The target was a halobacterial output domain-containing protein from Natrialbaceae, possibly represented here by a single domain. Its binding site joined a helical surface to a neighbouring strand, and the binder was a nanobody (VHH). All structures and binding effects described here came from computation, and none is an experimental measurement.

Target sequence: MHPALATALDRIAARKGCAPTALPPLYEAVDPEALAAVLESNPDVTVRFEYAGYRVVLGPGPDEVGVIDSRG

Starting nanobody: QVQLVESGGGLVQAGDSLRLSCAASGRISSRTPAGWFRQALGKEREFVAVIDWSGRAEYYTDSVKGRFTISRDNAKNTVYLQMNSLKPEDTAVYYCARVKYPTNRVTVDQSNFDYWGQGTQVTVSS

The predicted pose of the binder on its target:
């Protein structure tokens, strides 16, 4: 799993107060392999998707991780 | 035969918003990645935004992050680019593009897109 994505999942689980295994299936929101491939090959790319009630923003680079409550 | 038709371009002032639309006609699955690229006068065409086949993930060049939003309506086989907080450096001809076959693979590389629209001019005055 790409490090930025793993960081986002950990933050969402922490905000929900649950174990990461209790989160909805990630593949219902994104293709993790396709996402990782684009982030690794393109240094100026940002990815945005909705997951588990949050807007997730990744990149550019592995240290840029945003997790925002998408309800407001 | 597949045709992509862009609409929504125009002349606006800095800080304004525009929404571009790209309707696909012909025999193309709505389950293909779609993208917006732009070419400013005297520059090479560059990636702006790409959306995967389902609309679940959106990819952006860093300079438009937080200002532009790509979206799709697969029932209408139409892709949109909402452009907010426009700046003069956003001035360009905007092209929509599609991949020929259904795929869950996404790319931001223009050489991997098979179908292209004719482009719509966006001009942002200061």
């Amino acid at each position: 799993m790409h490090p930025a994505l793993a960081t986002a999942l950990d933050r969402i689980a922490a905000r929900k107060g649950c174990a990461p295994t209790a989160l909805p299936p990630l593949y219902e929101a994104v293709d993790p392999e396709a996402l990782a491939a684009v982030l690794e090959s393109n240094p100026d790319v940002t990815v945005r998707f909705e997951y588990a009630g949050y807007r997730v923003v990744l990149g550019p680079g592995p240290d840029e991780v945003g997790v925002i409550d998408s309800r407001g | 035969q597949v045709q992509l038709v862009e609409s929504g371009g125009g002349l606006v002032q800095a800080g304004d918003s525009l929404r571009l639309s790209c309707a696909a006609s012909g025999r193309i699955s709505s389950r293909t990645p779609a993208g917006w690229f732009r070419q400013a006068l005297g520059k090479e065409r560059e990636f702006v935004a790409v959306i995967d086949w389902s609309g679940r993930a959106e990819y952006y060049t860093d300079s438009v992050k937080g200002r532009f939003t790509i979206s799709r309506d697969n029932a209408k086989n139409t892709v949109y680019l909402q452009m907010n907080s426009l700046k003069p450096e956003d001035t360009a001809v905007y092209y929509c593009a599609r991949v020929k076959y259904p795929t869950n693979r996404v790319t931001v590389d223009q050489s991997n897109f098979d179908y292209w629209g004719q482009g719509t001019q966006v001009t942002v005055s200061s």

Residues are numbered sequentially along each chain, without an antibody numbering scheme. The target's helices presented Glu28, Ala29, Ala34, Leu35, Val38 and Ser41, and its strand ran from Val45 to Phe49, with loop residues including Asn42 and Asp44 completing the site. In the starting model, binder Glu58, Tyr60 and Asp62 paired backbone to backbone with target Arg48, Thr46 and Asp44, respectively. Each trial changed the best nanobody so far, termed the incumbent.

## Trial 1

With isoleucine in place of Arg56 and phenylalanine in place of Tyr59, both in CDR2, predicted recognition of the target was far poorer. Arg56 had hydrogen-bonded to the backbone of target Tyr27 and rested on Ala29, while Tyr59 had covered target Val38, Val45 and Val47. Both replacements removed polar groups, but the variant could not be placed reliably, and neither could be blamed alone.

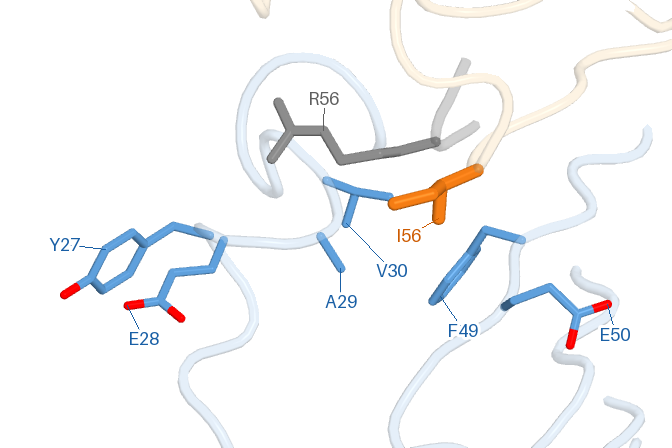
Isoleucine in place of Arg56 near target Tyr27, Glu28 and Ala29, with the old side chain gray, the new one orange and target residues blue. Throughout, dashed lines are the polar contacts of just the one model drawn; some don't hold up in repeat predictions, and the text doesn't count them.

## Trial 2

Per the model, arginine in place of Ser54 (CDR2) and isoleucine in place of Val106 (CDR3) moved binding upward. Position 54 made no lasting contact with either side chain. Val106 had only grazed target Val38, whereas isoleucine, one carbon larger, packed against it. Closer hydrophobic contact was a plausible explanation, although the changes were not separated. The variant became the incumbent.

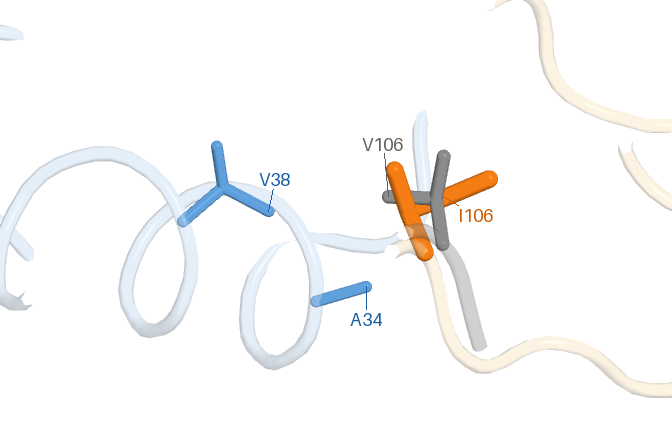
Isoleucine in place of Val106 beside target Ala34 and Val38.

## Trial 3

Isoleucine in place of Val108 and tyrosine in place of Asp109, both in CDR3, yielded a severely impaired binder in the prediction. Val108 had lain against target Asn42, and Asp109 had lacked a steady partner. No dependable pose emerged, so crowding by the two larger neighbours remained a conjecture.

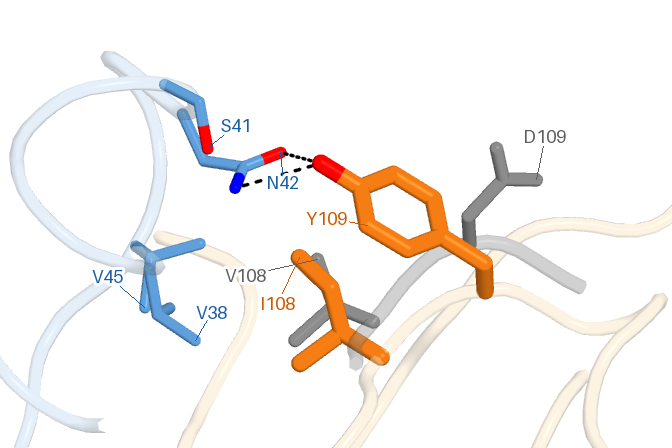
Isoleucine in place of Val108 and tyrosine in place of Asp109 near target Val38, Ser41, Asn42 and Val45.

## Trial 4

In the variant with lysine in place of Arg56, glycine in place of Thr107 (CDR3) and isoleucine in place of Val108, modelled recognition was much poorer. In the incumbent, Arg56 hydrogen-bonded to the backbone of target Glu28 and packed against Glu28 and Ala29. Val108 met target Asn42, and Thr107 had no stable contact. The variant's placement was too uncertain to show what became of these interactions.

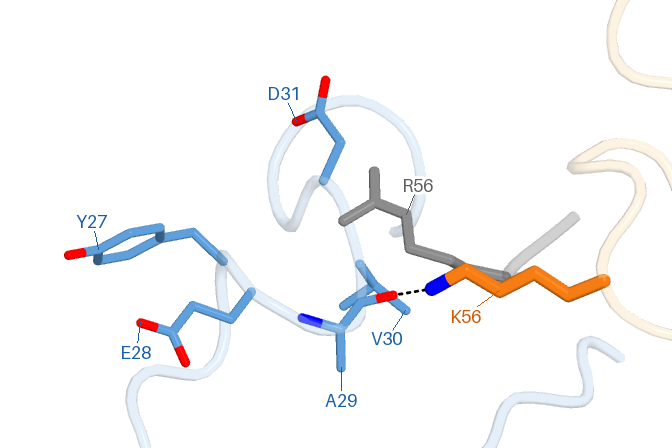
Lysine in place of Arg56 beside target residues Tyr27 to Asp31.

## Trial 5

Computed binding fell below the incumbent's with lysine in place of Arg56 and tyrosine in place of Asp109. Lysine kept the hydrogen bond to the target Glu28 backbone but lost arginine's packing on Glu28 and Ala29. Tyr109 merely brushed target Ser41 and Asn42, and binder Val108 lost its contact with Asn42. The light new contacts apparently did not repay these losses.

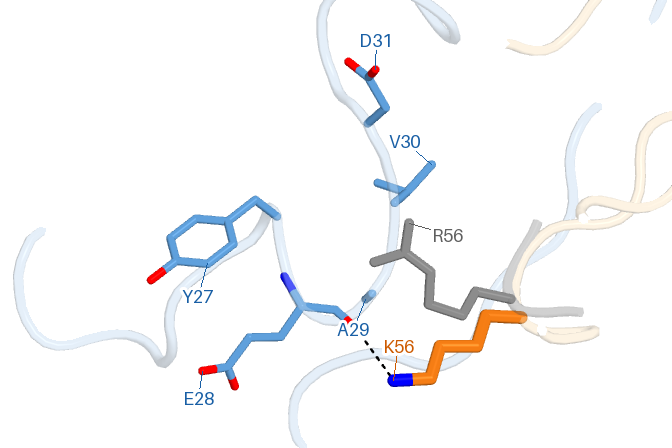
Lysine in place of Arg56 near target Glu28, Ala29 and Val30.

## Trial 6

The CDR3 variant with asparagine in place of Pro102, arginine in place of Asn104 and tyrosine in place of Asp109 was predicted to be a greatly impaired binder. Of the original residues, only Asn104 had reached the target, lightly, at Asp31 and Ala34. Removing proline may have loosened the loop, but without a credible pose the cause stayed unresolved.

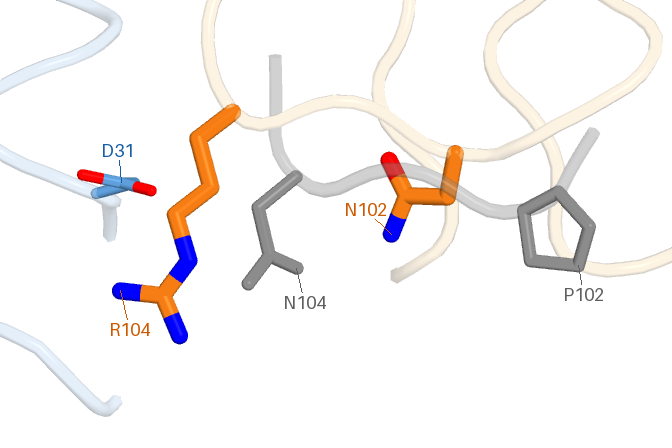
Arginine in place of Asn104 and asparagine in place of Pro102, overlaid on the earlier design's pose, with target Asp31.

## Trial 7

With serine in place of Thr103, isoleucine in place of Val108 and tyrosine in place of Phe113, all in CDR3, expected recognition was far poorer. Positions 103 and 113 had no steady target contact before or after. Ile108 retained target Asn42 and added Val38, but binder Ile106 lost Val38 and binder Tyr59 lost target Val45. The larger side chain seemed to gain contact at its neighbours' expense.

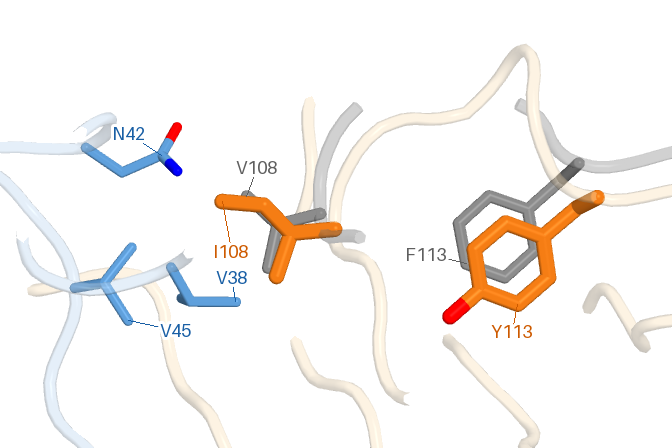
Isoleucine in place of Val108 and tyrosine in place of Phe113, with target Val38, Asn42 and Val45.

## Trial 8

Per the model, binding moved downward with lysine in place of Arg56 and isoleucine in place of Val108. Lysine preserved the bond to the target Glu28 backbone and the contact with Ala29, though not the packing on Glu28. Again Ile108 reached target Val38 as Ile106 lost it, suggesting competition for one small surface. Trial 4 had differed only by Gly107 and fared worse, so glycine was unhelpful in that setting.

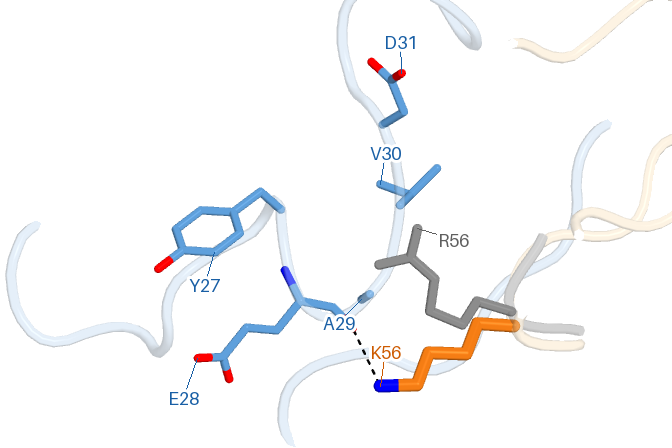
Lysine in place of Arg56 alongside target Tyr27, Glu28 and Ala29.

## Trial 9

Glycine in place of Tyr101, glycine in place of Thr107 and tyrosine in place of Asp109, all in CDR3, gave a binder predicted to be improved. Neither glycine position held the target before or after, but Tyr109 formed a hydrogen bond to target Asn42 that aspartate had not. Since Tyr109 had also appeared in unsuccessful variants, the flexible glycines may have helped it settle. All three changes passed into the new incumbent.

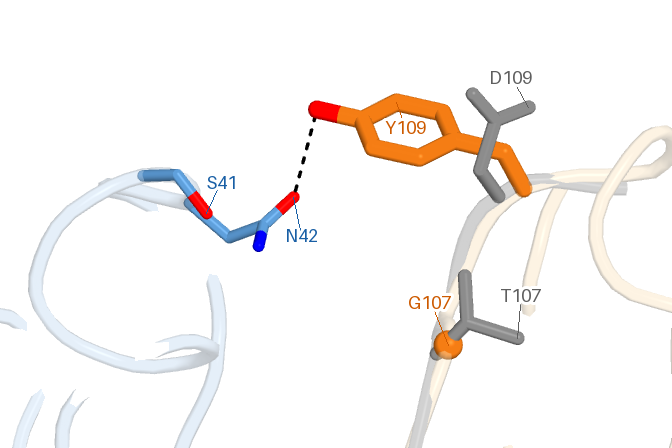
Tyrosine in place of Asp109 and glycine in place of Thr107 near target Ser41 and Asn42.

## Trial 10

In the variant with glutamine in place of Tyr59 and tryptophan in place of Ile106, predicted recognition was much poorer. Tyr59 had spanned target Leu35, Val38, Val45 and Val47, and Ile106 had packed against target Ala34 and Val38. No reliable complex was obtained. Polar glutamine was probably ill suited to this hydrophobic patch, and tryptophan may have been too bulky.

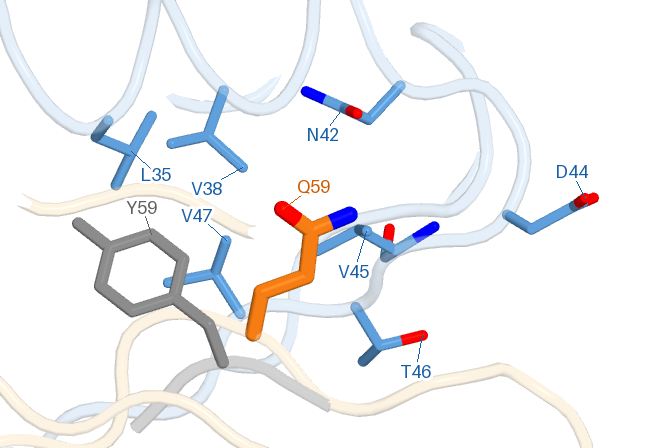
Glutamine in place of Tyr59, overlaid on the earlier design's pose, with target Leu35, Val38, Val45 and Val47.

## Trial 11

Modelled binding rose with lysine in place of Arg56 and arginine in place of Asn104. Lysine retained the hydrogen bond to the target Glu28 backbone while giving up packing on Glu28 and Ala29. Arg104 had no steady contact where asparagine had skimmed target Asp31 and Ala34. Elsewhere, binder Val108 gained target Val38 and binder Tyr59 lost target Leu35. These contacts did not readily explain the gain, though added positive charge might have suited the acidic target. Both changes were carried forward.

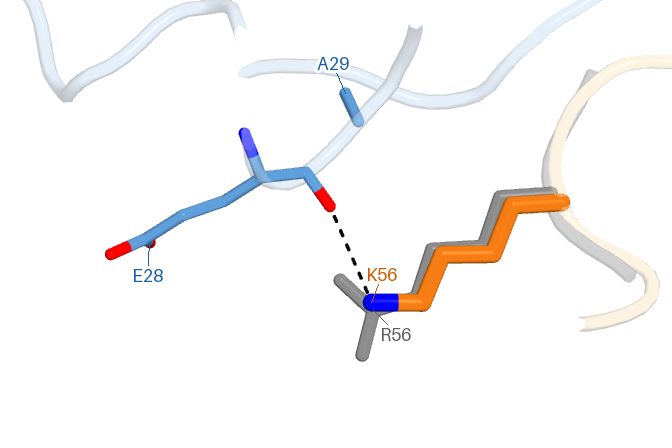
Lysine in place of Arg56 beside target Glu28 and Ala29.

## Trial 12

Threonine in place of Lys56 and histidine in place of Glu58, both in CDR2, produced a severely impaired binder by computation. Thr56 bonded to the backbone of target Ala29 instead of Glu28. His58 kept the backbone pairing with target Arg48 but, lacking a negative charge, lost glutamate's salt bridge to it, a likely cost. Binder Asp62 also lost a hydrogen bond to target Thr46 while gaining packing on Asp44.

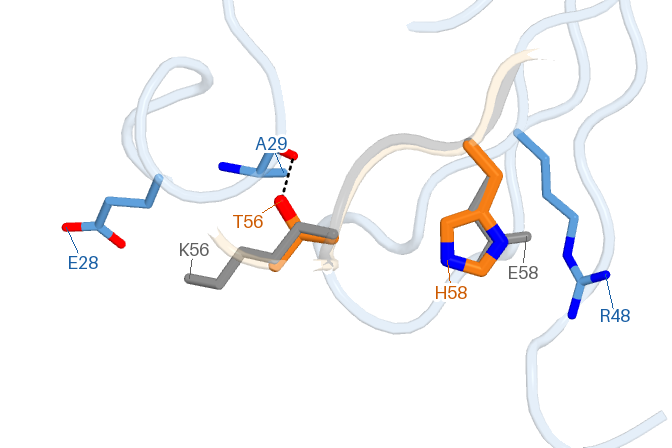
Threonine in place of Lys56 and histidine in place of Glu58, with target Glu28, Ala29 and Arg48.

## Trial 13

With leucine in place of Val108 and serine in place of Tyr109, expected recognition was far poorer. In the incumbent, Val108 sat against target Val38 and Asn42, and Tyr109 now hydrogen-bonded to the backbone of target Ser41. The variant had no trustworthy pose. Serine probably lacked tyrosine's reach, and leucine, like isoleucine, may have overfilled position 108.

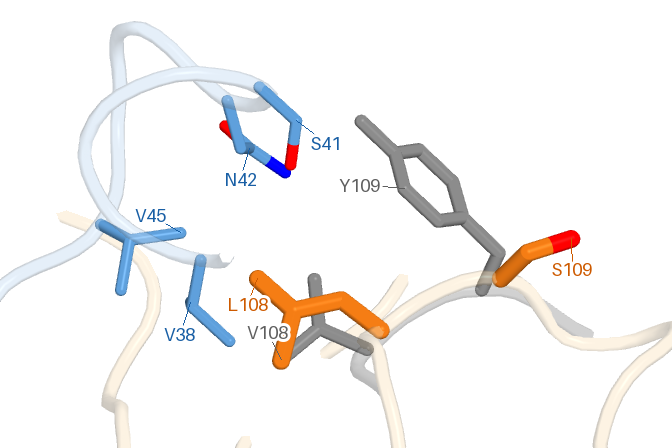
Leucine in place of Val108 and serine in place of Tyr109, overlaid on the earlier design's pose, near target Val38, Ser41 and Asn42.

## Trial 14

Per the model, leucine in place of Glu58 and serine in place of Tyr109 moved binding sharply downward. Leucine could not reproduce the salt bridge to target Arg48, and serine was probably too short to bond to the target Ser41 backbone. The complex was not modelled with confidence, leaving each change's share unknown.

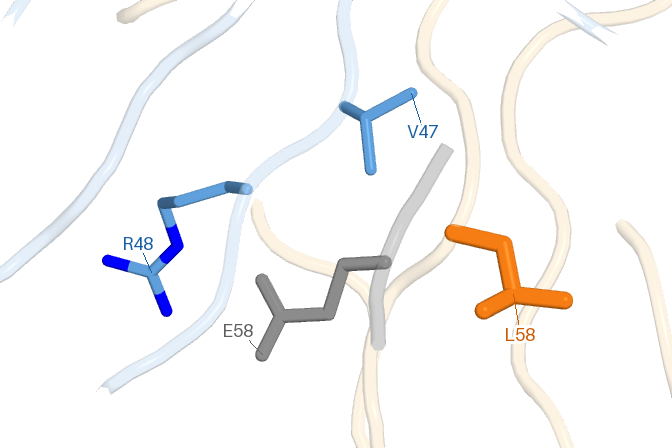
Leucine in place of Glu58, overlaid on the earlier design's pose, beside target Val47 and Arg48.

## Trial 15

Arginine in place of Lys56 and aspartate in place of Tyr109, both reversions to starting residues, gave a binder predicted to be greatly impaired. The pose shifted, and the bonds to the backbones of target Glu28 and Ser41 disappeared without replacement. Binder Asp62 lost its bond to target Thr46, and binder Val108 left target Val38. The value of these residues apparently depended on the surrounding sequence.

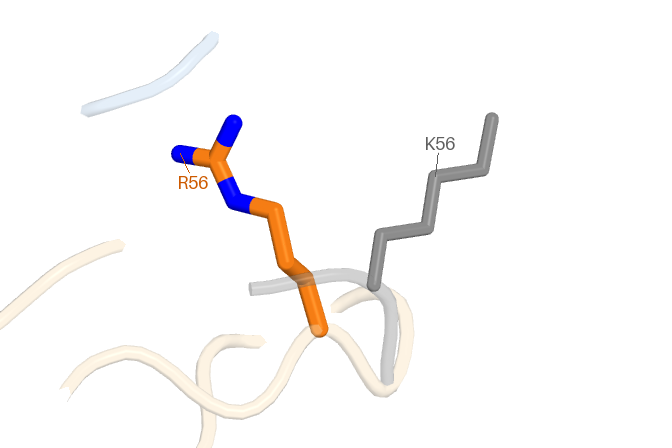
Arginine in place of Lys56, with the old binder laid onto the new pose and no target residue near enough to draw.

## Trial 16

In the variant with isoleucine in place of Lys56 and methionine in place of Tyr109, computed recognition was much poorer. Neither side chain could donate the hydrogen bonds previously made to the target Glu28 and Ser41 backbones, which plausibly contributed. Ile56 only grazed target Ala29, Arg48, Phe49 and Glu50, and Met109 scarcely met target Asn42. Binder Asp62 and Ile106 also lost their respective contacts with target Thr46 and Ala34, in Asp62's case the hydrogen bond.

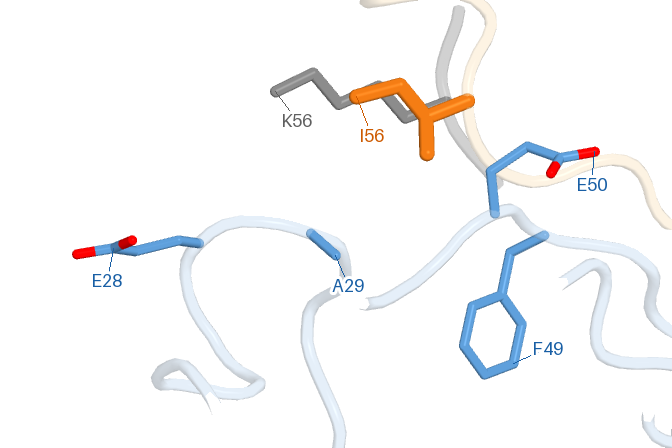
Isoleucine in place of Lys56 near target Glu28, Ala29, Phe49 and Glu50.

## Trial 17

Predicted binding dropped steeply with aspartate in place of Glu58 and threonine in place of Ile106. Asp58 kept both the backbone pairing and the salt bridge with target Arg48, and also packed against it. However, the pose shifted and binder Asp62 lost its bond to target Thr46. Thr106 only brushed target Val38, whereas isoleucine had packed on Ala34. Charge retention was thus insufficient, perhaps because the shorter acid displaced the binder or because threonine weakened hydrophobic packing.

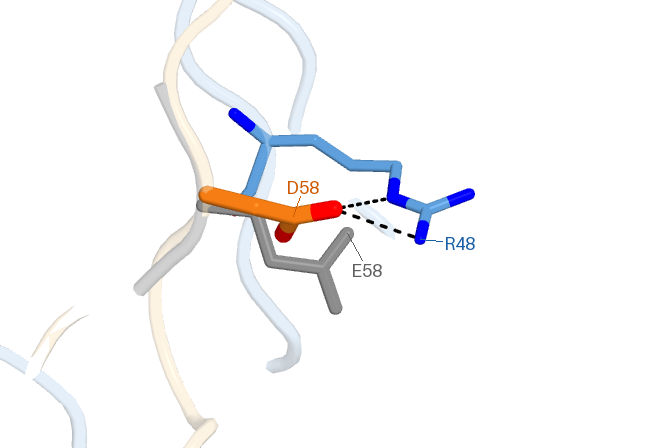
Aspartate in place of Glu58 beside target Arg48.

## Trial 18

Arginine in place of Glu58, arginine in place of Tyr59 and methionine in place of Ile106 yielded a severely impaired binder in the model, with no reliable pose. Arg58 would be expected to repel target Arg48, glutamate's former partner, and Arg59 would bring charge onto target Val38, Val45 and Val47. Whether methionine could replace isoleucine against target Ala34 was not established.

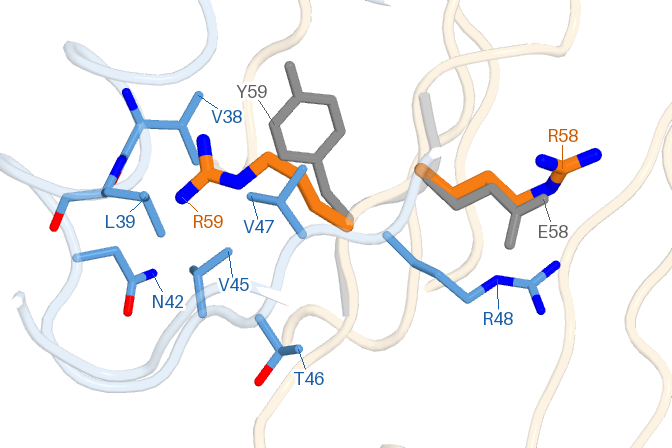
Arginines in place of Tyr59 and Glu58, overlaid on the earlier design's pose, near target Val38, Val45, Val47 and Arg48.

## Final design and target preferences

The best design overall came from trial 11, combining Arg54, Lys56, Gly101, Arg104, Ile106, Gly107 and Tyr109. It was predicted to bind far better than the starting nanobody, with a confidently modelled interface.

Final nanobody: QVQLVESGGGLVQAGDSLRLSCAASGRISSRTPAGWFRQALGKEREFVAVIDWRGKAEYYTDSVKGRFTISRDNAKNTVYLQMNSLKPEDTAVYYCARVKGPTRRIGVYQSNFDYWGQGTQVTVSS

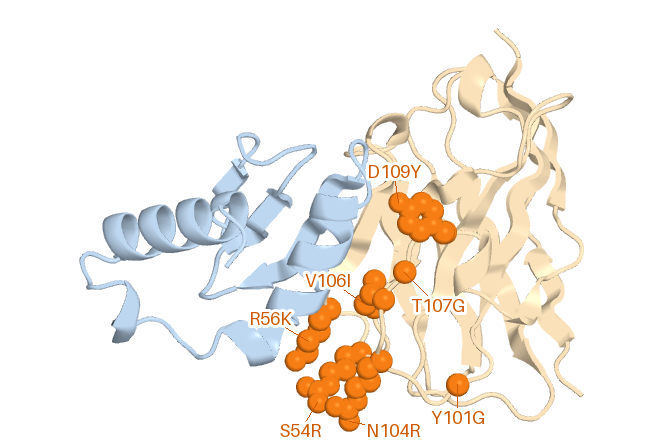
The whole final complex, with the target pale blue, the binder pale orange and side chains differing from the start as orange spheres.

Because changes were always combined, preferences at individual positions remained inferences. The predictions favored preserving the backbone pairing of binder positions 58, 60 and 62 with the target strand, with glutamate at 58 facing target Arg48 and tyrosine at 59 covering target Val38, Val45 and Val47. Framework residues Tyr60, Asp62 and Lys65 all contacted target Thr46 and were never varied.

Along the helices, the predictions favored moderate hydrophobic side chains: binder Ala57 against target Val30, Ile106 against target Ala34, and Val108 against target Val38 and Asn42. Long hydrogen-bond donors suited the flanks, with Lys56 reaching the target Glu28 backbone and Tyr109, in a loop containing Gly101 and Gly107, reaching the target Ser41 backbone. The models argued against enlarging Val108, replacing Glu58 or Tyr59, putting tryptophan or a polar residue at 106, and giving the final design short or nonpolar side chains at 56 and 109.